# A Nanobody on the Helical Face of Crh: A Study in Side-Chain Fit

Target, the HPr-like protein Crh from Bacillaceae: MVEKTVVVGVEPGLQASAAAGFVQKANSFAAEIFLEKNNRRVNAKSIMGLLSLAVASGETVTLIGDGADDQAGIDALTAFLTEPTKV

Binder at the start, a nanobody: QVQLQESGGGLVQAGGSLRLSCAASGSTFSSIAFGWYRQAPGKLRELVAAIGRSGSTFYADSVKGRFTISRDNAKNTVYLQMNSLKAEDTAVYYCNADGFRGDEYYQYWGQGTQVTVSS

Modelled complex:
Amino acid sequence: MVEKTVVVGVEPGLQASAAAGFVQKANSFAAEIFLEKNNRRVNAKSIMGLLSLAVASGETVTLIGDGADDQAGIDALTAFLTEPTKV
Amino acid sequence: QVQLQESGGGLVQAGGSLRLSCAASGSTFSSIAFGWYRQAPGKLRELVAAIGRSGSTFYADSVKGRFTISRDNAKNTVYLQMNSLKAEDTAVYYCNADGFRGDEYYQYWGQGTQVTVSS
């Protein structure tokens, strides 16, 4: 199991295409992956859960991975969350 | 407890339009996202569109550009405007609501409404 706290850098947060891209990337890993904000946790592989969590840019979230490729998954999703908005 | 009440389904010609409504009653959720799922006979239930409390939307590729999800937060109601309907859109459409009560995550489902697109 891997846990990592991340400050969200993508603008305007996990909305629209960013949310879809995040969920798609999370689904490429076999490990269970969760996203937590303010003691509320959702499955990172669920677009409905992600949208209900309502993650904005600048917020602090925790990624939790549990499974064979959990470290790789958390590393990839950390990079996704901290990448600046593309030009 | 949240109860979801769907309306607006029916029979429509290909190329036509329908507007589905889903009213949520009894809601005390502070963070509610809504989704429309559909299930055709012999197929798995699939997410068609979703909308978060901030208005952020998601659409399946098969409906993008044709369907529009919207919400009225004052009425706890979500809508699905379906334009340019095709025979493959024929399915039972389900409203879904999820959110948090305190720190616990919850989901609720409607009973479904039939949409039939004749060619």
């Amino acid at each position: 199991m891997v846990e990592k706290t991340v400050v969200v850098g993508v603008e305007p947060g996990l909305q629209a295409s960013a949310a879809a891209g995040f969920v798609q990337k999370a689904n490429s890993f076999a490990a269970e992956i969760f996203l937590e904000k303010n003691n509320r946790r959702v499955n990172a592989k669920s677009i409905m859960g992600l949208l209900s969590l309502a993650v904005a840019s600048g917020e602090t979230v925790t990624l939790i991975g549990d499974g064979a490729d959990d470290q790789a998954g958390i590393d990839a999703l950390t990079a996704f969350l901290t990448e600046p908005t593309k030009v | 407890q949240v109860q979801l009440q769907e309306s607006g389904g029916g029979l429509v010609q290909a190329g036509g339009s329908l507007r589905l409504s889903c009213a949520a009653s009894g809601s005390t959720f502070s963070s509610i996202a809504f989704g429309w799922y559909r299930q055709a006979p012999g197929k798995l239930r699939e997410l068609v569109a979703a909308i978060g409390r901030s208005g952020s939307t998601f659409y399946a590729d098969s409906v993008k550009g044709r369907f529009t999800i919207s919400r009225d937060n004052a009425k706890n109601t979500v809508y699905l405007q379906m334009n340019s309907l095709k025979a493959e859109d024929t399915a039972v459409y389900y409203c879904n609501a999820d959110g948090f009560r305190g720190d616990e995550y919850y989901q609720y489902w409607g009973q479904g409404t039939q949409v039939t697109v004749s060619s």

Crh is a small bacterial relative of the phosphocarrier protein HPr and takes part in regulating carbon use. Residues in both chains are numbered sequentially along the sequences shown, so the nanobody numbers follow no antibody scheme.

The site on Crh joins three kinds of surface. A helical stretch offers target residues I47, M48, G49, L51, S52 and L53, with A20 nearby on another helix. Strand residues R40, R41 and V42 add positive charge beside a nonpolar patch. Loop residues Q15, A16, N38 and N39 line the edges.

The starting nanobody meets this surface with all three CDRs and part of its framework. In CDR1, binder A33 rests on target L51 and S52. Framework residues Y37 and L47 touch M48. In CDR2, S56 reaches Q15, F58 covers A20 and I47, and R53 lies near R40, a residue of like charge. In CDR3, D98 meets M48, F100 spans R40, V42, S52 and L53, G102 gives a backbone hydrogen bond to R40, D103 sits against N39, and Y105 covers V42 and G49.

Structures and outcomes here are both computed. Every statement about binding is a model's plausible estimate, and none has been tested at the bench.

Each variant below is compared with the incumbent, the best design so far. The starting nanobody is the first incumbent.

## G99H and Y105G

Both edits fall in CDR3. G99 makes only a marginal contact with target S52, while Y105 lies against V42 and G49. The variant puts an imidazole at 99 and removes the side chain at 105.

Binding of the binder after G99H and Y105G is predicted to be worse than that of the incumbent, which stays unchanged. The model gives no dependable pose, so the new contacts cannot be read. One likely factor is that glycine has no side chain with which to cover V42, though the share owed to G99H is unknown.

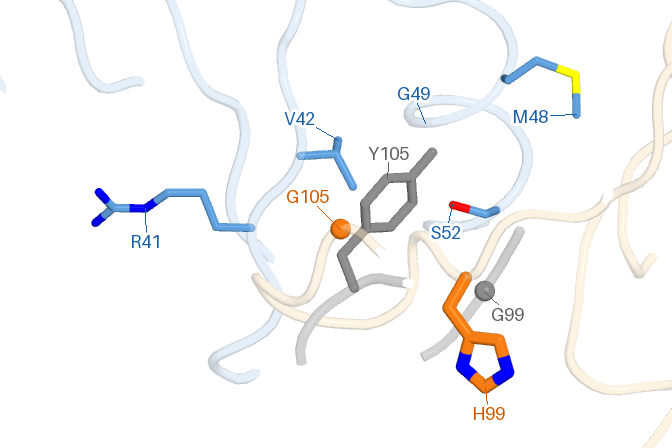
Binder edits Y105G and G99H near target residues R41, V42, M48, G49 and S52, laid onto the earlier design's pose, with the old side chains gray, the new ones orange and the target's residues blue. Here and below, any dashes link polar atoms that lie close in one sampled model; the discussion ignores those that don't recur across predictions.

## S31W and G35Y

These edits bring two aromatic side chains into CDR1. S31 has no lasting contact with the target, and G35 only grazes M48.

The S31W and G35Y variant is predicted to show far weaker binding than the incumbent, which is kept. Its placement on Crh is too uncertain to assign contacts. Size is the plausible problem: tyrosine is much bulkier than the glycine it replaces. The pair does not show which edit matters more.

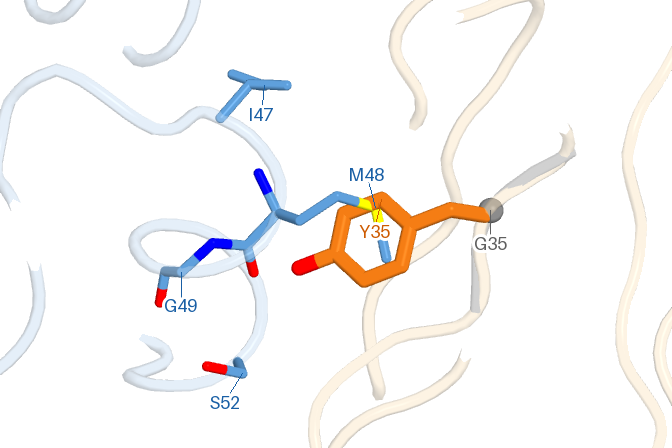
Binder edit G35Y near target residues I47, M48, G49 and S52, laid onto the earlier design's pose.

## G35Y and Y105R

Here G35Y is paired with a CDR3 edit. G35 again starts with its faint touch on M48, and Y105 with its contacts to V42 and G49. Arginine at 105 exchanges an aromatic ring for a long, positively charged chain.

Entry — G35Y with Y105R, binder against the target: a large predicted regression from the incumbent, which carries on as before. No reliable interface emerges. The added positive charge may be unwelcome on a surface that already holds R40 and R41, but G35Y could account for some or all of the loss.

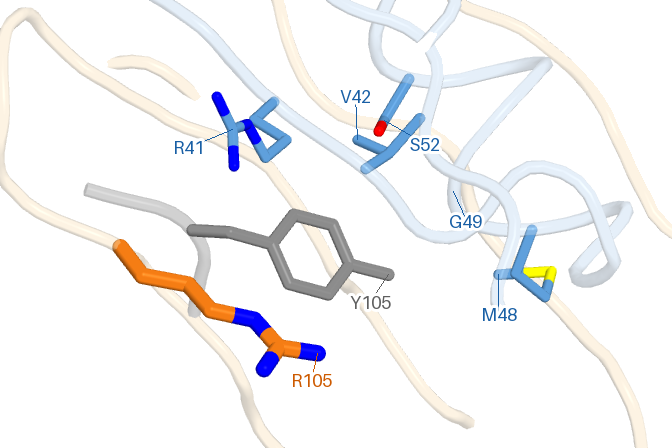
Binder edit Y105R near target residues R41, V42, M48, G49 and S52, laid onto the earlier design's pose.

## S31V and A33W

Both positions are in CDR1. S31 has no steady partner on Crh, whereas the small A33 sits directly on L51 and S52. The variant makes 31 nonpolar and places a large indole at 33.

With S31V and A33W in place, the target is predicted to be engaged far worse than by the incumbent, so neither edit is adopted. The model cannot settle on a pose. A probable reason is that tryptophan is too large for a place where alanine already lies close to the target, although the two edits are not separated.

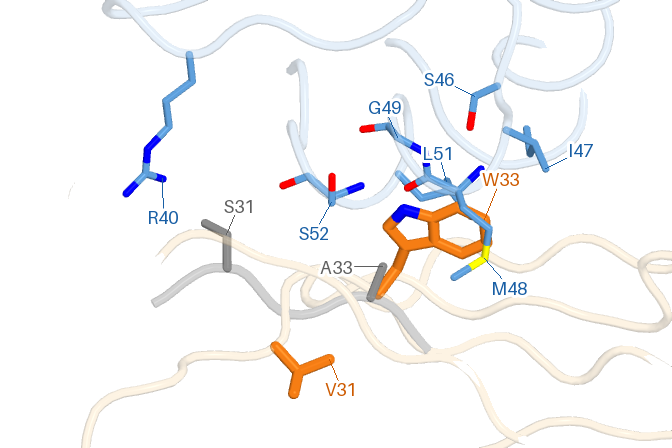
Binder edits A33W and S31V near target residues R40, S46, I47, M48, G49, L51 and S52, laid onto the earlier design's pose.

## S30M and F100L

S30, in CDR1, has no settled contact with Crh. F100, in CDR3, has the widest reach of any binder side chain here, touching R40, V42, S52 and L53. Leucine keeps position 100 nonpolar but gives up the aromatic ring.

Binding of the binder after S30M and F100L is predicted to be far worse than that of the incumbent, which is retained. The contacts of M30 and L100 are unresolved. Loss of the ring, which can lie against both arginine and nonpolar side chains, is a reasonable suspect, with S30M as an untested contributor.

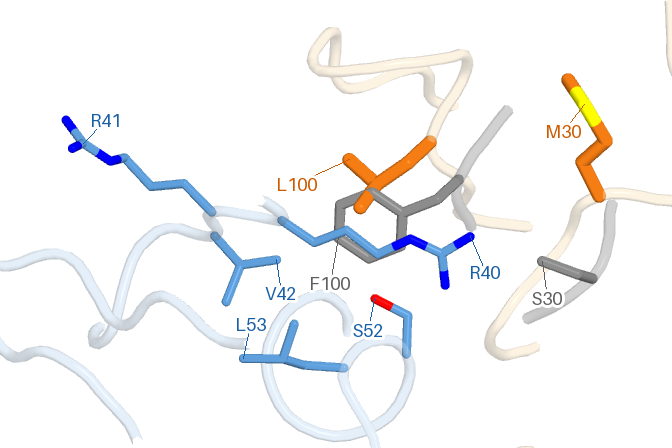
Binder edits F100L and S30M near target residues R40, R41, V42, S52 and L53, laid onto the earlier design's pose.

## G52N and Y105E

G52, in CDR2, makes slight contact with target L51. Y105 once more begins on V42 and G49. The variant gives 52 a polar side chain and 105 a negatively charged one.

The G52N and Y105E variant is expected to show far weaker binding than the incumbent, which does not change. No trustworthy contacts can be listed. Charge alone does not explain this, since glutamate might be expected to suit a site with arginines nearby; the cause, and the edit responsible, remain open.

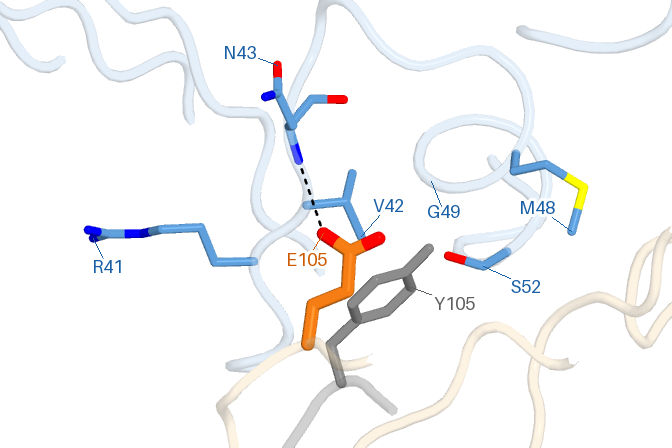
Binder edit Y105E near target residues R41, V42, N43, M48, G49 and S52.

## S56A and F100P

S56, in CDR2, touches target Q15, and F100 holds its broad CDR3 contact with R40, V42, S52 and L53. Alanine removes the hydroxyl at 56; proline puts a small, rigid residue at 100.

Entry — S56A with F100P, binder against the target: a large predicted regression from the incumbent, which remains in place. The pose is not one to rely on. Proline cannot cover the area that phenylalanine does, a likely part of the loss, while the effect of S56A alone is unknown.

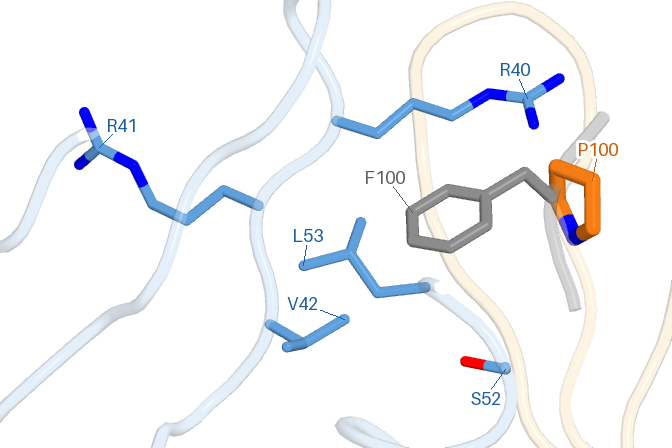
Binder edit F100P near target residues R40, R41, V42, S52 and L53, laid onto the earlier design's pose.

## I51L and G52Y

These neighbors lie in CDR2, and each makes only light contact with target L51. I51L is a subtle change of shape, while G52Y adds a whole aromatic side chain.

With I51L and G52Y in place, the target is predicted to be engaged far worse than by the incumbent, and both edits are dropped. The model leaves the new interface undefined. The bulk of tyrosine where glycine had been is the more obvious suspect, but the pairing keeps that an inference.

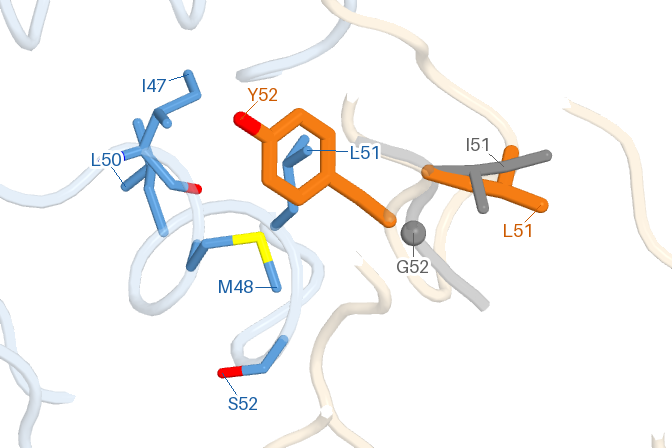
Binder edits G52Y and I51L near target residues I47, M48, L50, L51 and S52, laid onto the earlier design's pose.

## R53L and Y106V

R53, in CDR2, lies near target R40, so two positive charges face each other. Y106, in CDR3, has no consistent contact with Crh. The variant replaces both with nonpolar side chains.

Binding of the binder after R53L and Y106V is predicted to be better than that of the incumbent, and both edits are carried forward. Neither L53 nor V106 gains a steady contact of its own. Relief of the repulsion between R53 and R40 is the likeliest reason; what Y106V adds is unclear.

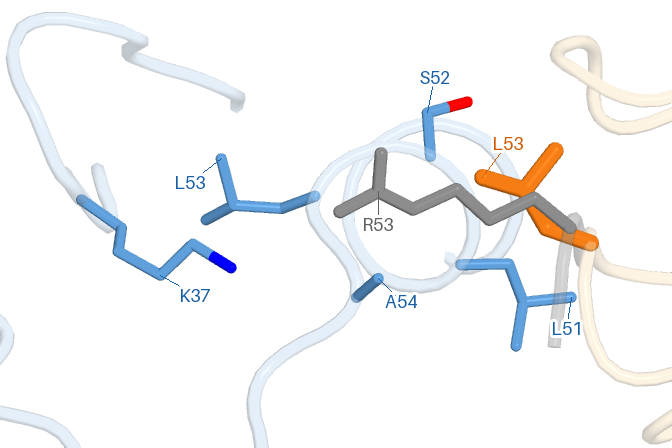
Binder edit R53L near target residues K37, L51, S52, L53 and A54.

## S54N and F58V

Both edits are in CDR2. S54 brushes target Q15, and F58 covers A20 and I47. The variant enlarges the polar side chain at 54 and shrinks the nonpolar one at 58.

The S54N and F58V variant is predicted to show far weaker binding than the incumbent, which still carries L53 and V106. The pose is too doubtful to reveal what N54 and V58 touch. The old contacts do not say whether the extra size at 54, the lost ring at 58 or the combination is to blame.

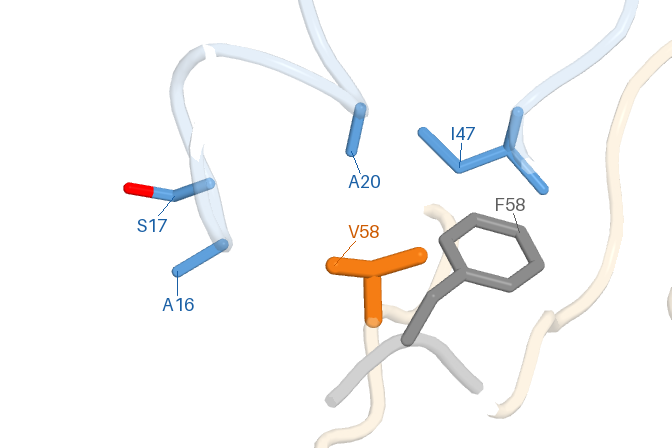
Binder edit F58V near target residues A16, S17, A20 and I47.

## I32L and D98T

I32, in CDR1, has no steady contact with the target. D98, in CDR3, sits against M48. The first edit exchanges one nonpolar side chain for another; the second replaces a negative charge with a small, neutral, polar group.

Entry — I32L with D98T, binder against the target: a predicted improvement on the incumbent, so both edits are kept. T98 holds the contact with M48, and binder L53 now touches target S52. An uncharged threonine probably suits methionine's nonpolar side chain better than aspartate does, though I32L may also contribute.

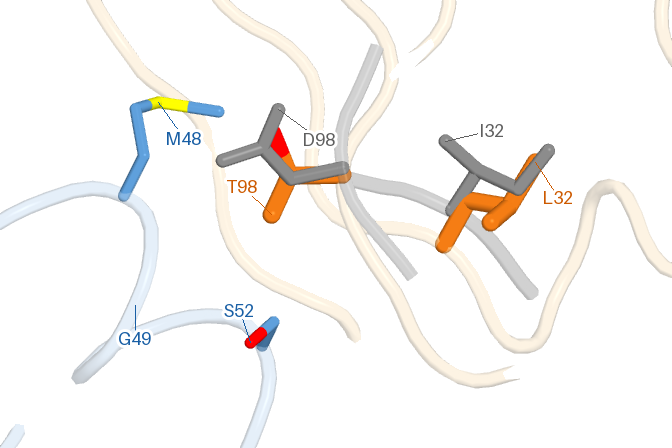
Binder edits D98T and I32L near target residues M48, G49 and S52.

## F58V and Y105N

F58V is tried here beside a CDR3 edit. F58 lies on A20 and I47, and Y105 on V42 and G49. Both aromatic rings give way to smaller side chains, one nonpolar and one polar.

With F58V and Y105N in place, the target is predicted to be engaged better than by the incumbent, and both edits join the design. V58 now rests on A16. N105 keeps V42, gives up G49 and forms a hydrogen bond to S52, which T98 also touches. That polar link plausibly helps, but the pair leaves each edit's share unknown.

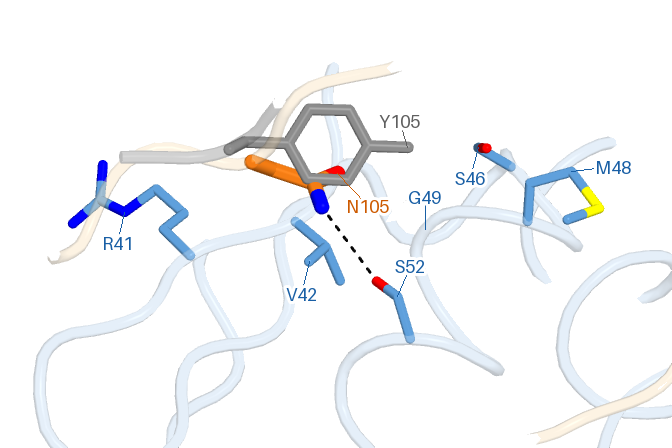
Binder edit Y105N near target residues R41, V42, S46, M48, G49 and S52.

## A33K and G102D

A33, in CDR1, is still set against L51 and S52. G102, in CDR3, supplies a backbone hydrogen bond to R40. The variant introduces a long positive side chain at 33 and a negative one at 102.

Binding of the binder after A33K and G102D is predicted to be far worse than that of the incumbent, which stands. No firm contacts survive for comparison. Lysine is both larger than alanine and charged, probably a poor match for L51; why aspartate near R40 brings no visible rescue is not explained.

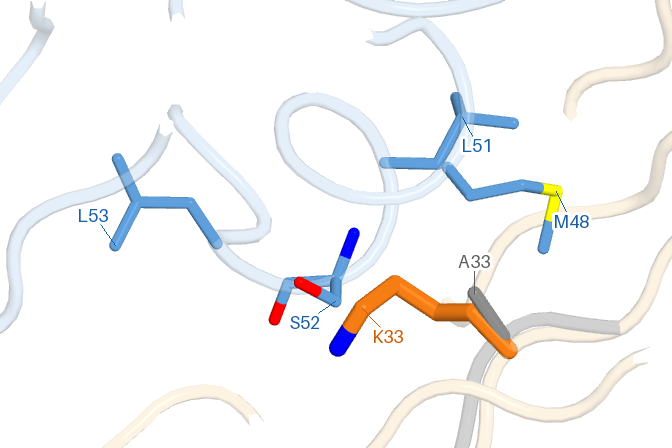
Binder edit A33K near target residues M48, L51, S52 and L53, laid onto the earlier design's pose.

## G35Y and I51F

G35, in CDR1, skims M48, and I51, in CDR2, skims target L51. Each receives an aromatic ring.

The G35Y and I51F variant is expected to show far weaker binding than the incumbent, which is left as it is. The modelled placement is not secure. Added bulk at two positions with only light contact is the probable difficulty, and the result does not divide it between them.

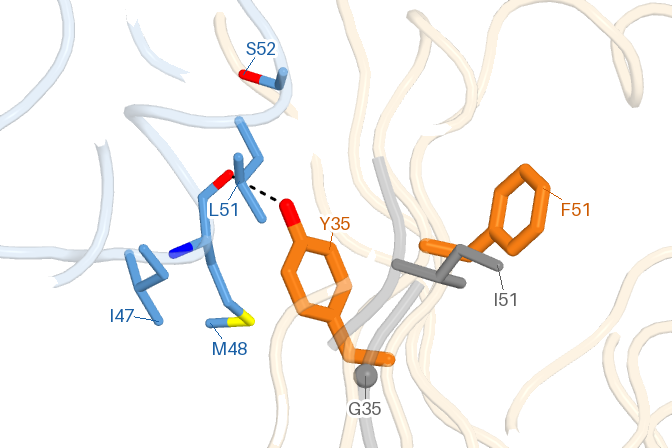
Binder edits G35Y and I51F near target residues I47, M48, L51 and S52.

## G52Y and F100M

G52, in CDR2, is lightly in touch with target L51, while F100 continues to span R40, V42, S52 and L53. Tyrosine adds bulk at 52; methionine keeps 100 nonpolar and flexible but without a ring.

Entry — G52Y with F100M, binder against the target: a large predicted regression from the incumbent, which is preserved. The new contacts stay unresolved. Loss of aromatic character at 100 and crowding at 52 are both credible causes, and neither is isolated.

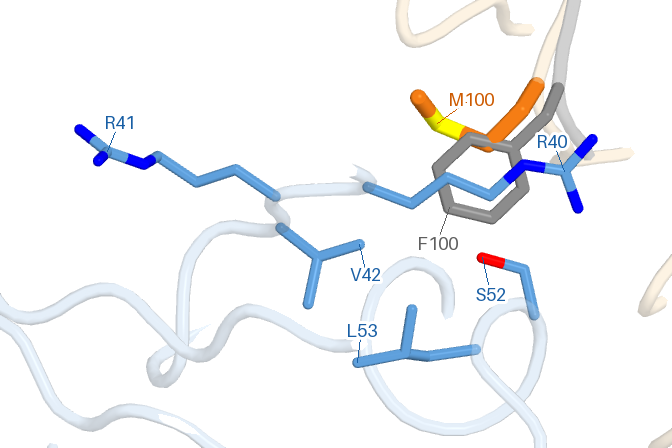
Binder edit F100M near target residues R40, R41, V42, S52 and L53, laid onto the earlier design's pose.

## A33R and T98D

A33 keeps its place on L51 and S52, and T98, in CDR3, touches M48 and S52. The variant puts a large positive side chain at 33 and restores the starting design's aspartate at 98.

With A33R and T98D in place, the target is predicted to be engaged far worse than by the incumbent, which keeps A33 and T98. The model commits to no clear interface. Arginine's size and charge probably sit badly beside L51, and T98D may add to the loss.

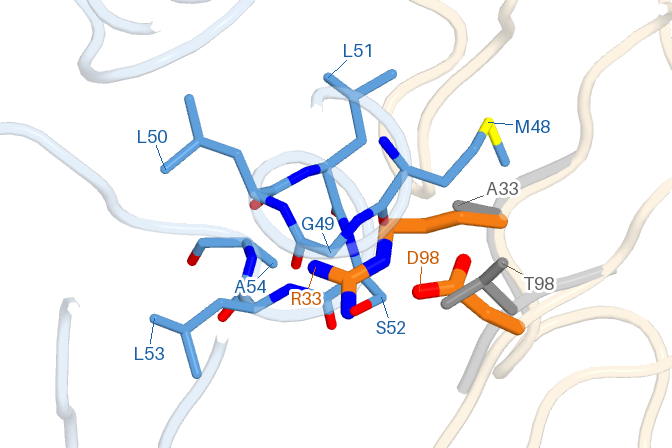
Binder edits A33R and T98D near target residues M48, G49, L50, L51, S52, L53 and A54, laid onto the earlier design's pose.

## The best design

The overall best is the incumbent that carries I32L, R53L, F58V, D98T, Y105N and Y106V. It is predicted to bind far better than the starting nanobody, and its modelled interface is confident.

Best binder sequence: QVQLQESGGGLVQAGGSLRLSCAASGSTFSSLAFGWYRQAPGKLRELVAAIGLSGSTVYADSVKGRFTISRDNAKNTVYLQMNSLKAEDTAVYYCNATGFRGDENVQYWGQGTQVTVSS

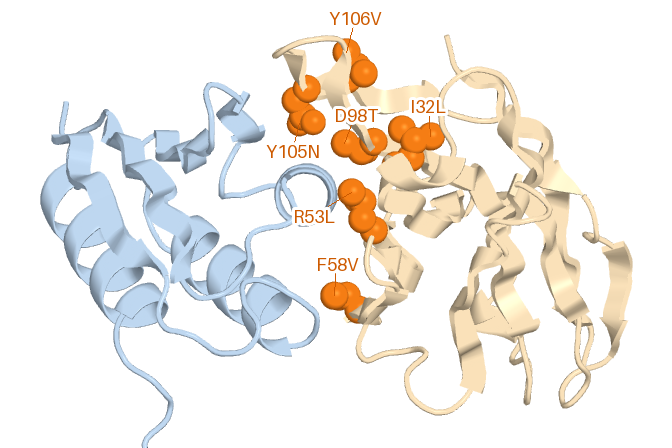
The whole final complex, with the target pale blue, the binder pale orange and the side chains that differ from the start shown as orange spheres.

## What this target wants from a binder

The predictions favor a broad aromatic side chain at binder position 100, over target R40, V42, S52 and L53. Leucine, proline and methionine each accompany a large predicted loss there, though always beside a second edit.

Position 33 calls for something small against target L51 and S52. Tryptophan, lysine and arginine all coincide with large predicted losses, again in pairs. Glycine looks similarly preferable at 35 and 52, where every variant with a larger side chain is predicted to fare far worse.

Around target M48 and S52, small uncharged polar groups look favorable: T98 touches both, and N105 bonds to S52 while keeping V42. At 105, glycine, arginine and glutamate all appear in variants predicted to bind less well, so the case is for asparagine in particular, not for any polar residue. Position 58 accepts valine, which rests on A16, alongside N105, but not in the earlier pairing with S54N. Retaining S54 seems prudent, since in the final model it hydrogen-bonds to Q15.

Near R40, the predictions favor avoiding another positive charge, as the gain with R53L suggests, and keeping G102, whose backbone bonds to that arginine. Framework Y37 and L47 complete the nonpolar contact, on M48 and I47. Because the edits come in pairs, these are preferences to test one at a time, not settled rules.